Researcher: The target is a helix-turn-helix domain-containing protein from Cupriavidus sp. amp6: MKCTIELNDVEKRTLQELALGHPYEDFRARGQGMVLLDAGQRVHEIATQLDVSKKTVYNWMNAWREKGLCGLLNGHKGGRPRSLSEDM

The starting antibody Fv, with each chain numbered sequentially, is: VH: EVQLVESGGGLVKPGGSLRLSCAASGFTVSDNLMNWVRQAPGKGLEWVGRIVSKHLGGPTDYAAPVKGRFTISRDDSKNTLYLQMNSLKSEDTAVYYCTTSGDGPDYFGALAYWGQGTLVTVSS VL: QSVLTQPPSVSGAPGQRVTISCTGSSSNIGSGLFVYWYQQLPGTAPKLIIYGKNNRPSGVPDRFSASKSGPSASLAITGLQAEDEADYYCQSIRFGRRPIPVFGTGTKVTVL

Computed backbone of the complex, before any changes:
Amino acid sequence: MKCTIELNDVEKRTLQELALGHPYEDFRARGQGMVLLDAGQRVHEIATQLDVSKKTVYNWMNAWREKGLCGLLNGHKGGRPRSLSEDM
Amino acid sequence: EVQLVESGGGLVKPGGSLRLSCAASGFTVSDNLMNWVRQAPGKGLEWVGRIVSKHLGGPTDYAAPVKGRFTISRDDSKNTLYLQMNSLKSEDTAVYYCTTSGDGPDYFGALAYWGQGTLVTVSS
Amino acid sequence: QSVLTQPPSVSGAPGQRVTISCTGSSSNIGSGLFVYWYQQLPGTAPKLIIYGKNNRPSGVPDRFSASKSGPSASLAITGLQAEDEADYYCQSIRFGRRPIPVFGTGTKVTVL
């Protein structure tokens, strides 16, 4: 099974911002997973470091391959990010 | 040219309050993740807290020893970062630095730019 | 708070090579994959000297280099000079719920 992810510089910067600063914990974890995959870490190491299953890491890889960032941001379990209010 | 200049340090008694400022030039504070790092005299570096870019909602995070006592904020019109320190303890005595990352993905998580630091002394 | 372990001090004569290790603990740590190095001269702020895999910011001489092996990283200073006498810190990212910078304990380099 091929476990490589190739990111261009724009994709790297976007995922790094997600990894460090997204207000939702699960999106931070997904961003971290992608940054570590691009850096060449193995799925097992990422799963241990992020306290998730290997299946979860493979699911992030597949979501990215299918739909890019939109795939990764699907299925959020928390509330809305606090970046902007929708109450207008 | 990127510059960070801290100010507002001084002598304060335990239980007191102090607000540190970090004036930035050469980049926009609200577009960047900003950190506070401290160094007690003769000791190592310790991360204090951060504020995330405005685009991501500006959430803050704090190290356990300061959580609930310190508050990070910014004033976008002045391009300035703040650290409000309340209920100060002797163990908060340190030089306080504001820091941020460099440009580009190779700087991921690195602290490329530092101010000169400002000394806070908490003493009876 | 998590910390990376460094030797408290290392020393060498002018022209020699010194190395500074940086290792994580089992309970906290950056993977060693993203390890950065700082030089702190007496009375000054830390200065980034190594980022990325082994990149040096402009003005940092090539006698400074870094390597990584498994969970450990190393800074090497070759051709040791008097101005290299300083404190050196490694830094990584603790990945997890709240990714934050994690610093090493610091190493004083003495030039004999």

Modeller: All structures and binding effects here are computed predictions, not measurements.

Researcher: The first mutant is heavy F108->L / light S31->L / light F95->W. Heavy F108, in CDR-H3, rests on target Q16, L20 and V35. Light S31, in CDR-L1, grazes Q41 and Q49, and light F95, in CDR-L3, lies against Q32, L36 and Q49. Is predicted binding weaker or stronger?

Modeller: Much weaker. Heavy L108 gains target E17 but loses V35, light W95 trades L36 and Q49 for L20, and light L31 finds no lasting partner. Light P99 also leaves Q32. Disturbed hydrophobic packing is a plausible cause, though no single edit can be blamed.

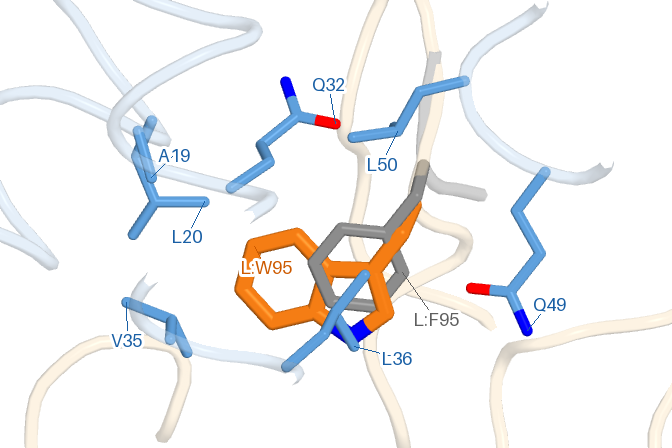
Light F95->W near target L20, Q32, L36 and Q49, with the old side chain gray, the new one orange and target residues blue. Each close-up shows one of several predicted models, with close polar atoms joined by dashes; a bond that most other predictions lack is treated as absent in the text.

Researcher: Back on the starting design, take heavy G104->A / heavy F108->L / light R97->E. Heavy G104, in CDR-H3, brushes target R13. Light R97, in CDR-L3, forms a salt bridge with E25 and a backbone hydrogen bond to R28. Your predicted verdict: tighter, looser or the same?

Modeller: Far looser, with no reliable placement on the target. Glutamate might repel target E25, but this mutant also removes the heavy F108 ring, so the causes are entangled.

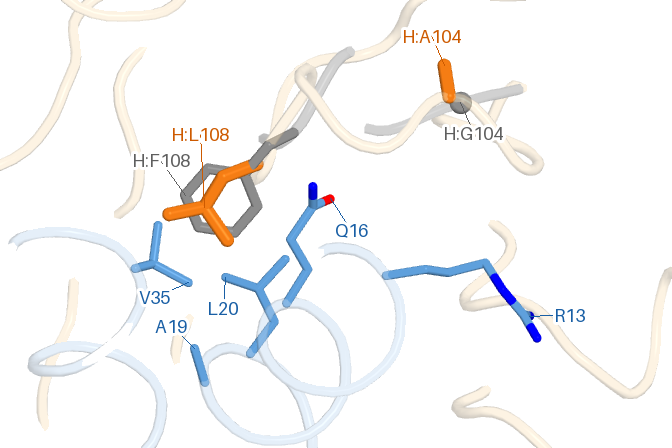
Heavy F108->L and G104->A near target R13, Q16, L20 and V35.

Researcher: Light S31->R replaces the serine skimming target Q41 and Q49. Would dropping it from the panel mean missing a better binder?

Modeller: No, it is predicted to bind about the same. The arginine pairs with target E45 but also approaches the positive R42, so attraction and repulsion may cancel. The starting design stays.

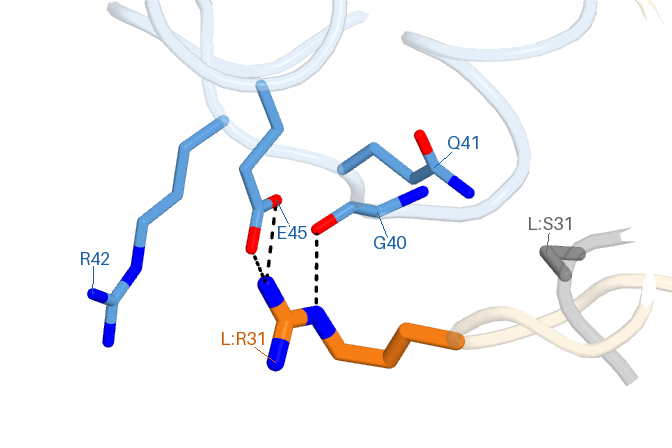
Light S31->R near target Q41, R42 and E45, with the old binder laid onto the new pose.

Researcher: Heavy F108->H changes only the ring over target Q16, L20 and V35. Does predicted binding improve on the best design so far?

Modeller: No, it declines sharply, and the pose becomes uncertain. Histidine is aromatic but smaller and more polar, which probably suits target L20 and V35 poorly.

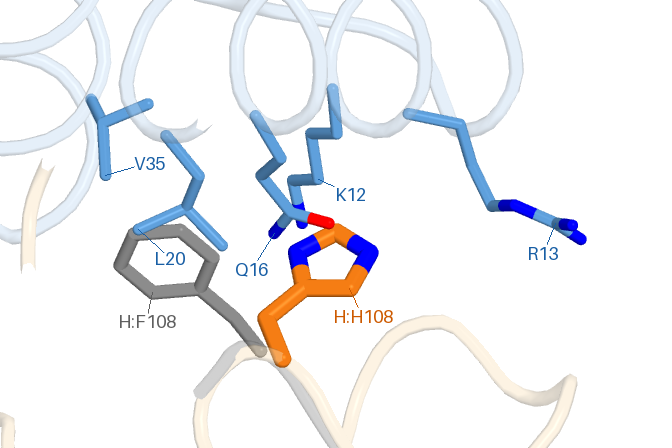
Heavy F108->H near target Q16, L20 and V35, with the variant laid onto the earlier design's pose.

Researcher: Would heavy F108->V, at the same spot, tighten or loosen the modelled grip?

Modeller: Loosen it greatly, again without a dependable pose. Valine is hydrophobic but short, suggesting that reach matters too.

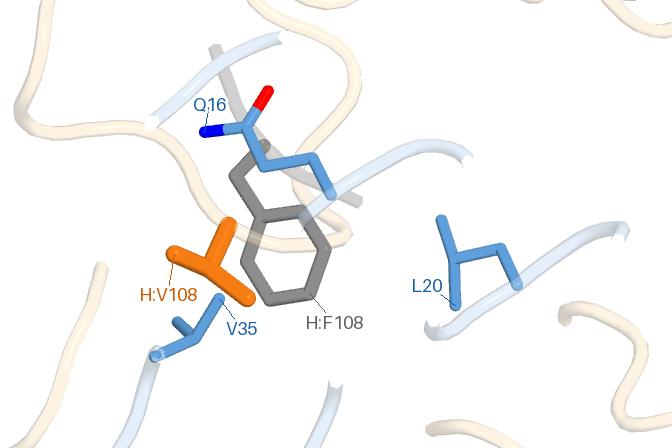
Heavy F108->V beside target Q16, L20 and V35.

Researcher: Claim: heavy F108->T, facing those same residues, is predicted to bind about as well as the best design so far. True or false?

Modeller: False; much worse, and no trustworthy pose emerges. Threonine is both short and polar, so it probably cannot cover the patch as phenylalanine does.

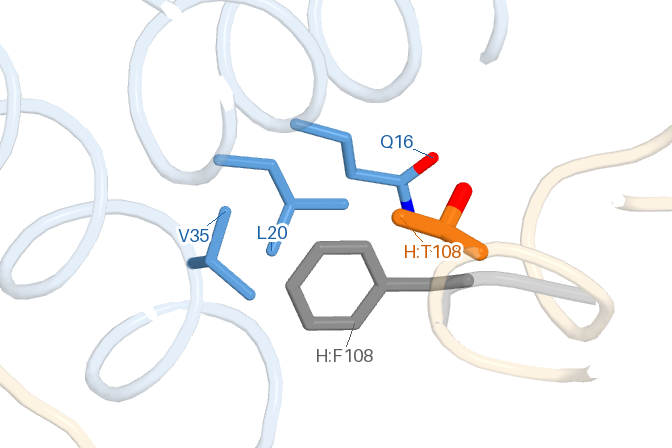
Heavy F108->T near target Q16, L20 and V35, with the variant laid onto the earlier design's pose.

Researcher: Light R97->S replaces the arginine that pairs with target E25 and bonds through its backbone to R28. Weaker or stronger in the prediction?

Modeller: Stronger, and it becomes the best design so far. The salt bridge goes, but serine still touches target E25 and keeps the backbone bond. Perhaps a long, flexible cation near target R28 costs more than the bridge returns.

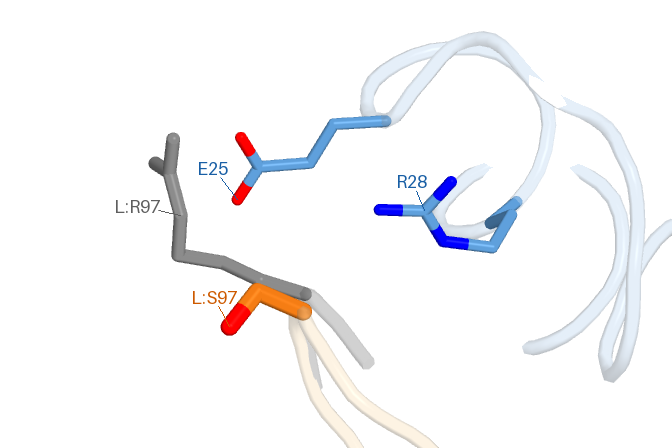
Light R97->S beside target E25 and R28.

Researcher: On top of that comes light V35->L, at a CDR-L1 position with no stable target contact. Tighter, looser or the same?

Modeller: Predicted tighter, so it is carried forward. The leucine makes no lasting contact either, but the interface shifts. Heavy H55 meets target E17 and light S97 adds a hydrogen bond to R28, although light R98 nears that same positive residue. Heavy R50, V52 and P105 let go of L20, G21 and R13, respectively. The leucine may reposition the loops, but these mixed changes don't clearly explain the gain.

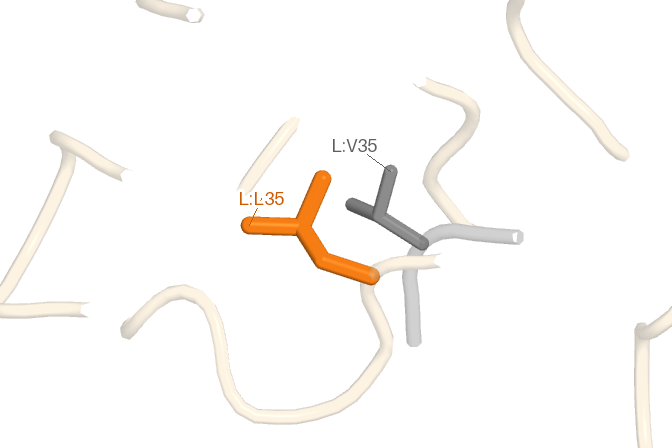
Light V35->L, with no target residue close enough to draw.

Researcher: Now heavy F108->T goes into this updated design, where the ring still covers target Q16, L20 and V35. Would skipping it mean missing a better binder?

Modeller: No, drop it; predicted binding falls steeply. Threonine hydrogen-bonds to target Q16 and touches L20, but misses V35, and nearby heavy-chain contacts rearrange. A polar bond apparently cannot replace the ring's broad surface.

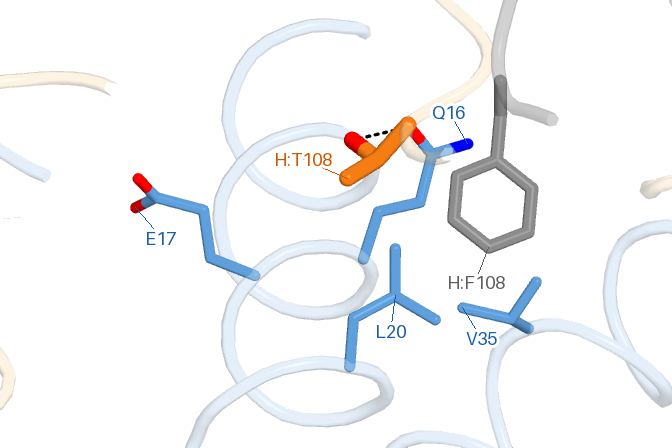
Heavy F108->T near target Q16, E17, L20 and V35.

Researcher: Light P99->T alters the CDR-L3 proline nestled against target L20 and Q32. Has predicted binding improved?

Modeller: No, it has declined. Threonine keeps target Q32 but loses L20, and light F95 reaching Q49 doesn't compensate. Proline probably supplies both a nonpolar surface and a constrained loop shape.

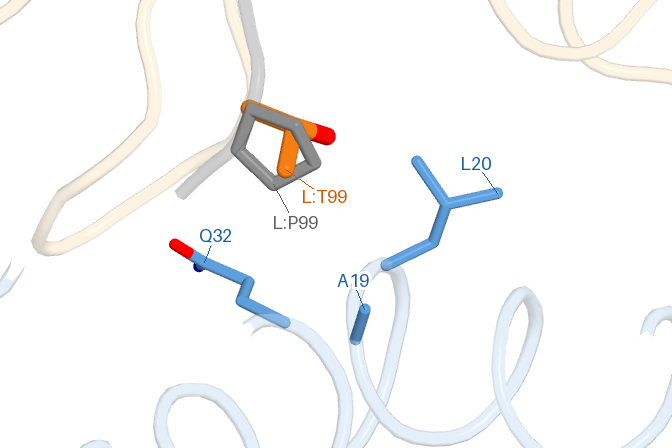
Light P99->T near target A19, L20 and Q32.

Researcher: Consider heavy R50->E / P59->L / F108->I. Heavy R50 and P59, in CDR-H2, only skim target L20, while F108 sits on Q16, L20 and V35. Would this tighten or loosen the modelled grip?

Modeller: Loosen it severely, leaving no credible pose. Losing the ring could be enough, judging by the single edits there, but the CDR-H2 edits may contribute.

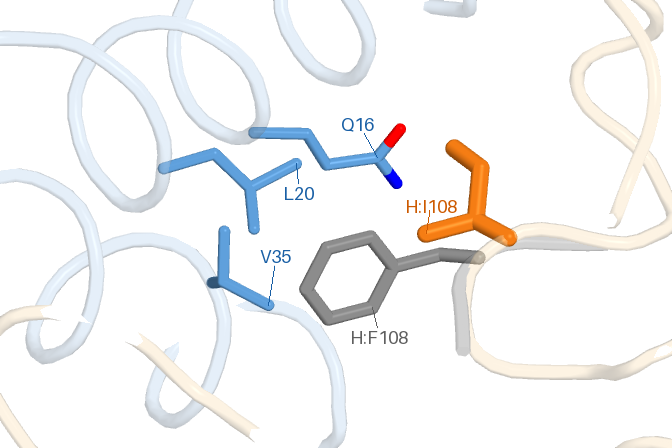
Heavy F108->I near target Q16, L20 and V35, with the variant laid onto the earlier design's pose.

Researcher: Heavy P105, in CDR-H3, leans on target D9 and K12, and its backbone hydrogen-bonds to Q16. Claim: P105->N leaves predicted binding about equal. True or false?

Modeller: False; it is far worse. Asparagine keeps the target K12 and Q16 contacts and hydrogen-bonds to the D9 backbone, so the contacts hardly explain the drop. Losing proline's rigidity is one possibility.

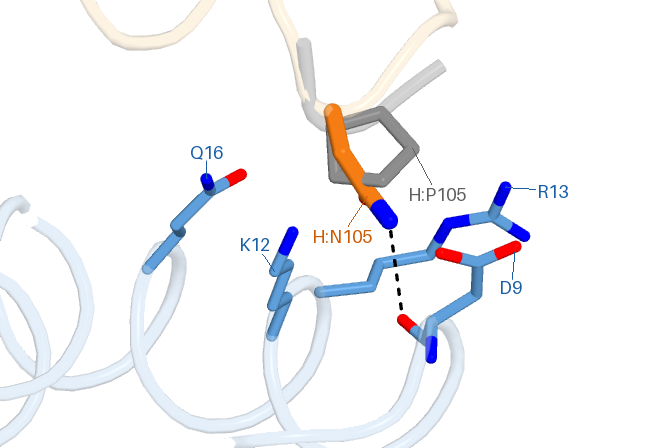
Heavy P105->N near target D9, K12, R13 and Q16.

Researcher: Next is heavy S53->A / D103->R / G109->L, the first in CDR-H2 and the others in CDR-H3. None of the old residues consistently touches the target. Is predicted binding weaker or stronger?

Modeller: Stronger, and all three join the best design so far. Only heavy L109 reaches the target, grazing L20, while heavy H55, heavy L56 and light F34 lose packing on E17, G21 and A39, respectively. Loop shape or charge may be responsible, but the contacts don't say, and no edit can take sole credit.

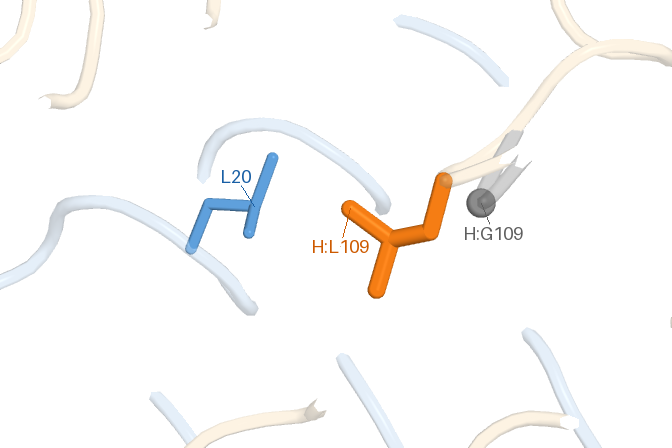
Heavy G109->L beside target L20.

Researcher: Heavy H55, in CDR-H2, now hydrogen-bonds to target E17. What is the predicted verdict on H55->Y: tighter, looser or the same?

Modeller: The same, so histidine stays. Tyrosine keeps the bond and adds packing on target E17, with no evident benefit. Either polar ring seems to suit this glutamate.

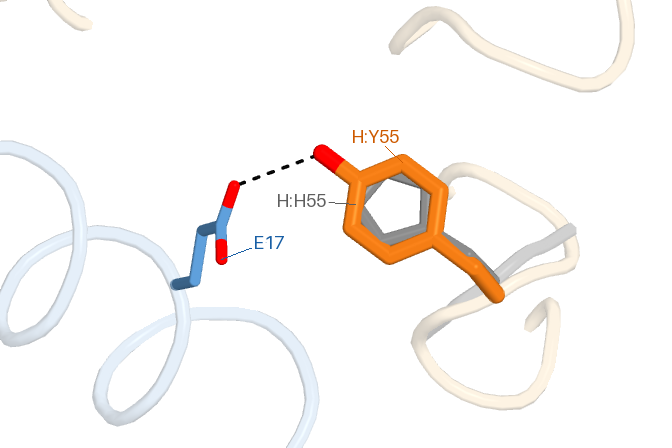
Heavy H55->Y beside target E17.

Researcher: Heavy G104->A, alone this time, changes the glycine that brushes target R13. Would leaving it out mean missing a better binder?

Modeller: No, predicted binding is about level, and glycine stays. Alanine has no persistent target contact, so the loop seems simply to tolerate a methyl group here.

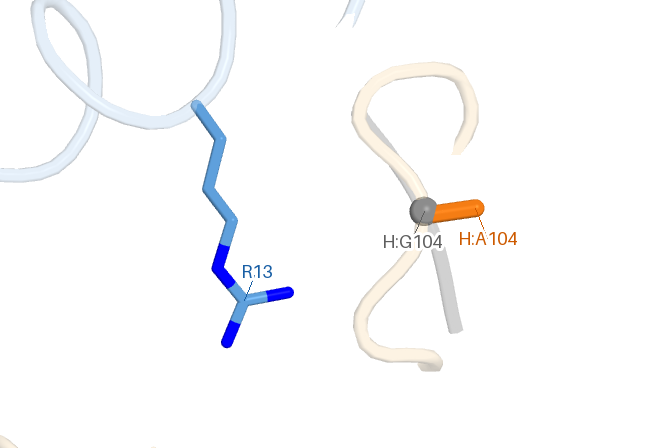
Heavy G104->A near target R13.

Researcher: Light P99->H returns to the proline on target L20 and Q32. Does it improve predicted binding over the best design so far?

Modeller: No, binding is predicted to decline. Histidine keeps both contacts and adds target A19, while heavy D106 gains a salt bridge to K12. However, heavy F108 shifts from L20 to V35, and light S97 loses a hydrogen bond to R28. As with threonine, proline's particular shape seems hard to replace.

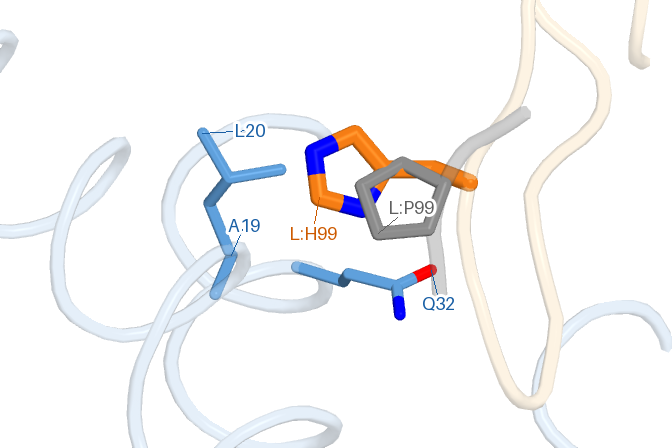
Light P99->H near target A19, L20 and Q32.

Researcher: Which design is best overall?

Modeller: The one with heavy S53->A / D103->R / G109->L and light V35->L / R97->S. It has a confidently modelled interface and is predicted to bind far better than the start: VH: EVQLVESGGGLVKPGGSLRLSCAASGFTVSDNLMNWVRQAPGKGLEWVGRIVAKHLGGPTDYAAPVKGRFTISRDDSKNTLYLQMNSLKSEDTAVYYCTTSGRGPDYFLALAYWGQGTLVTVSS VL: QSVLTQPPSVSGAPGQRVTISCTGSSSNIGSGLFLYWYQQLPGTAPKLIIYGKNNRPSGVPDRFSASKSGPSASLAITGLQAEDEADYYCQSIRFGSRPIPVFGTGTKVTVL

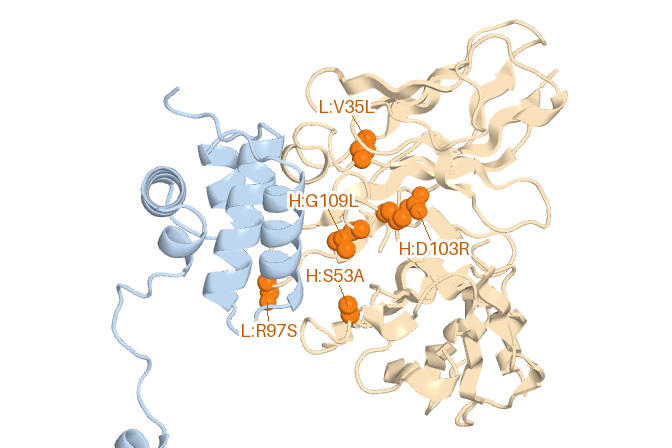
The final complex, with the target pale blue, the binder pale orange and side chains that differ from the start as orange spheres.

Researcher: What does this target want from a binder?

Modeller: The predictions favor nonpolar, well-shaped side chains against its helices: phenylalanine at heavy 108 on target Q16 and L20, proline at heavy 105 on D9 and K12, and proline at light 99 on L20 and Q32. Light F34 and F95 cover target V35 and L36, though neither is tested alone.

Around that core, they favor serine over arginine at light 97, with backbone hydrogen bonds from light G96 and S97 to target Q32 and R28. Heavy 55 accepts histidine or tyrosine against E17. Positions with little direct contact also matter: leucine is favored at light 35, as is heavy A53, R103 and L109 as a set.

Avoid smaller or polar replacements for heavy F108, and avoid replacing either proline. An added salt bridge or hydrogen bond is not, by itself, a reason to expect tighter binding.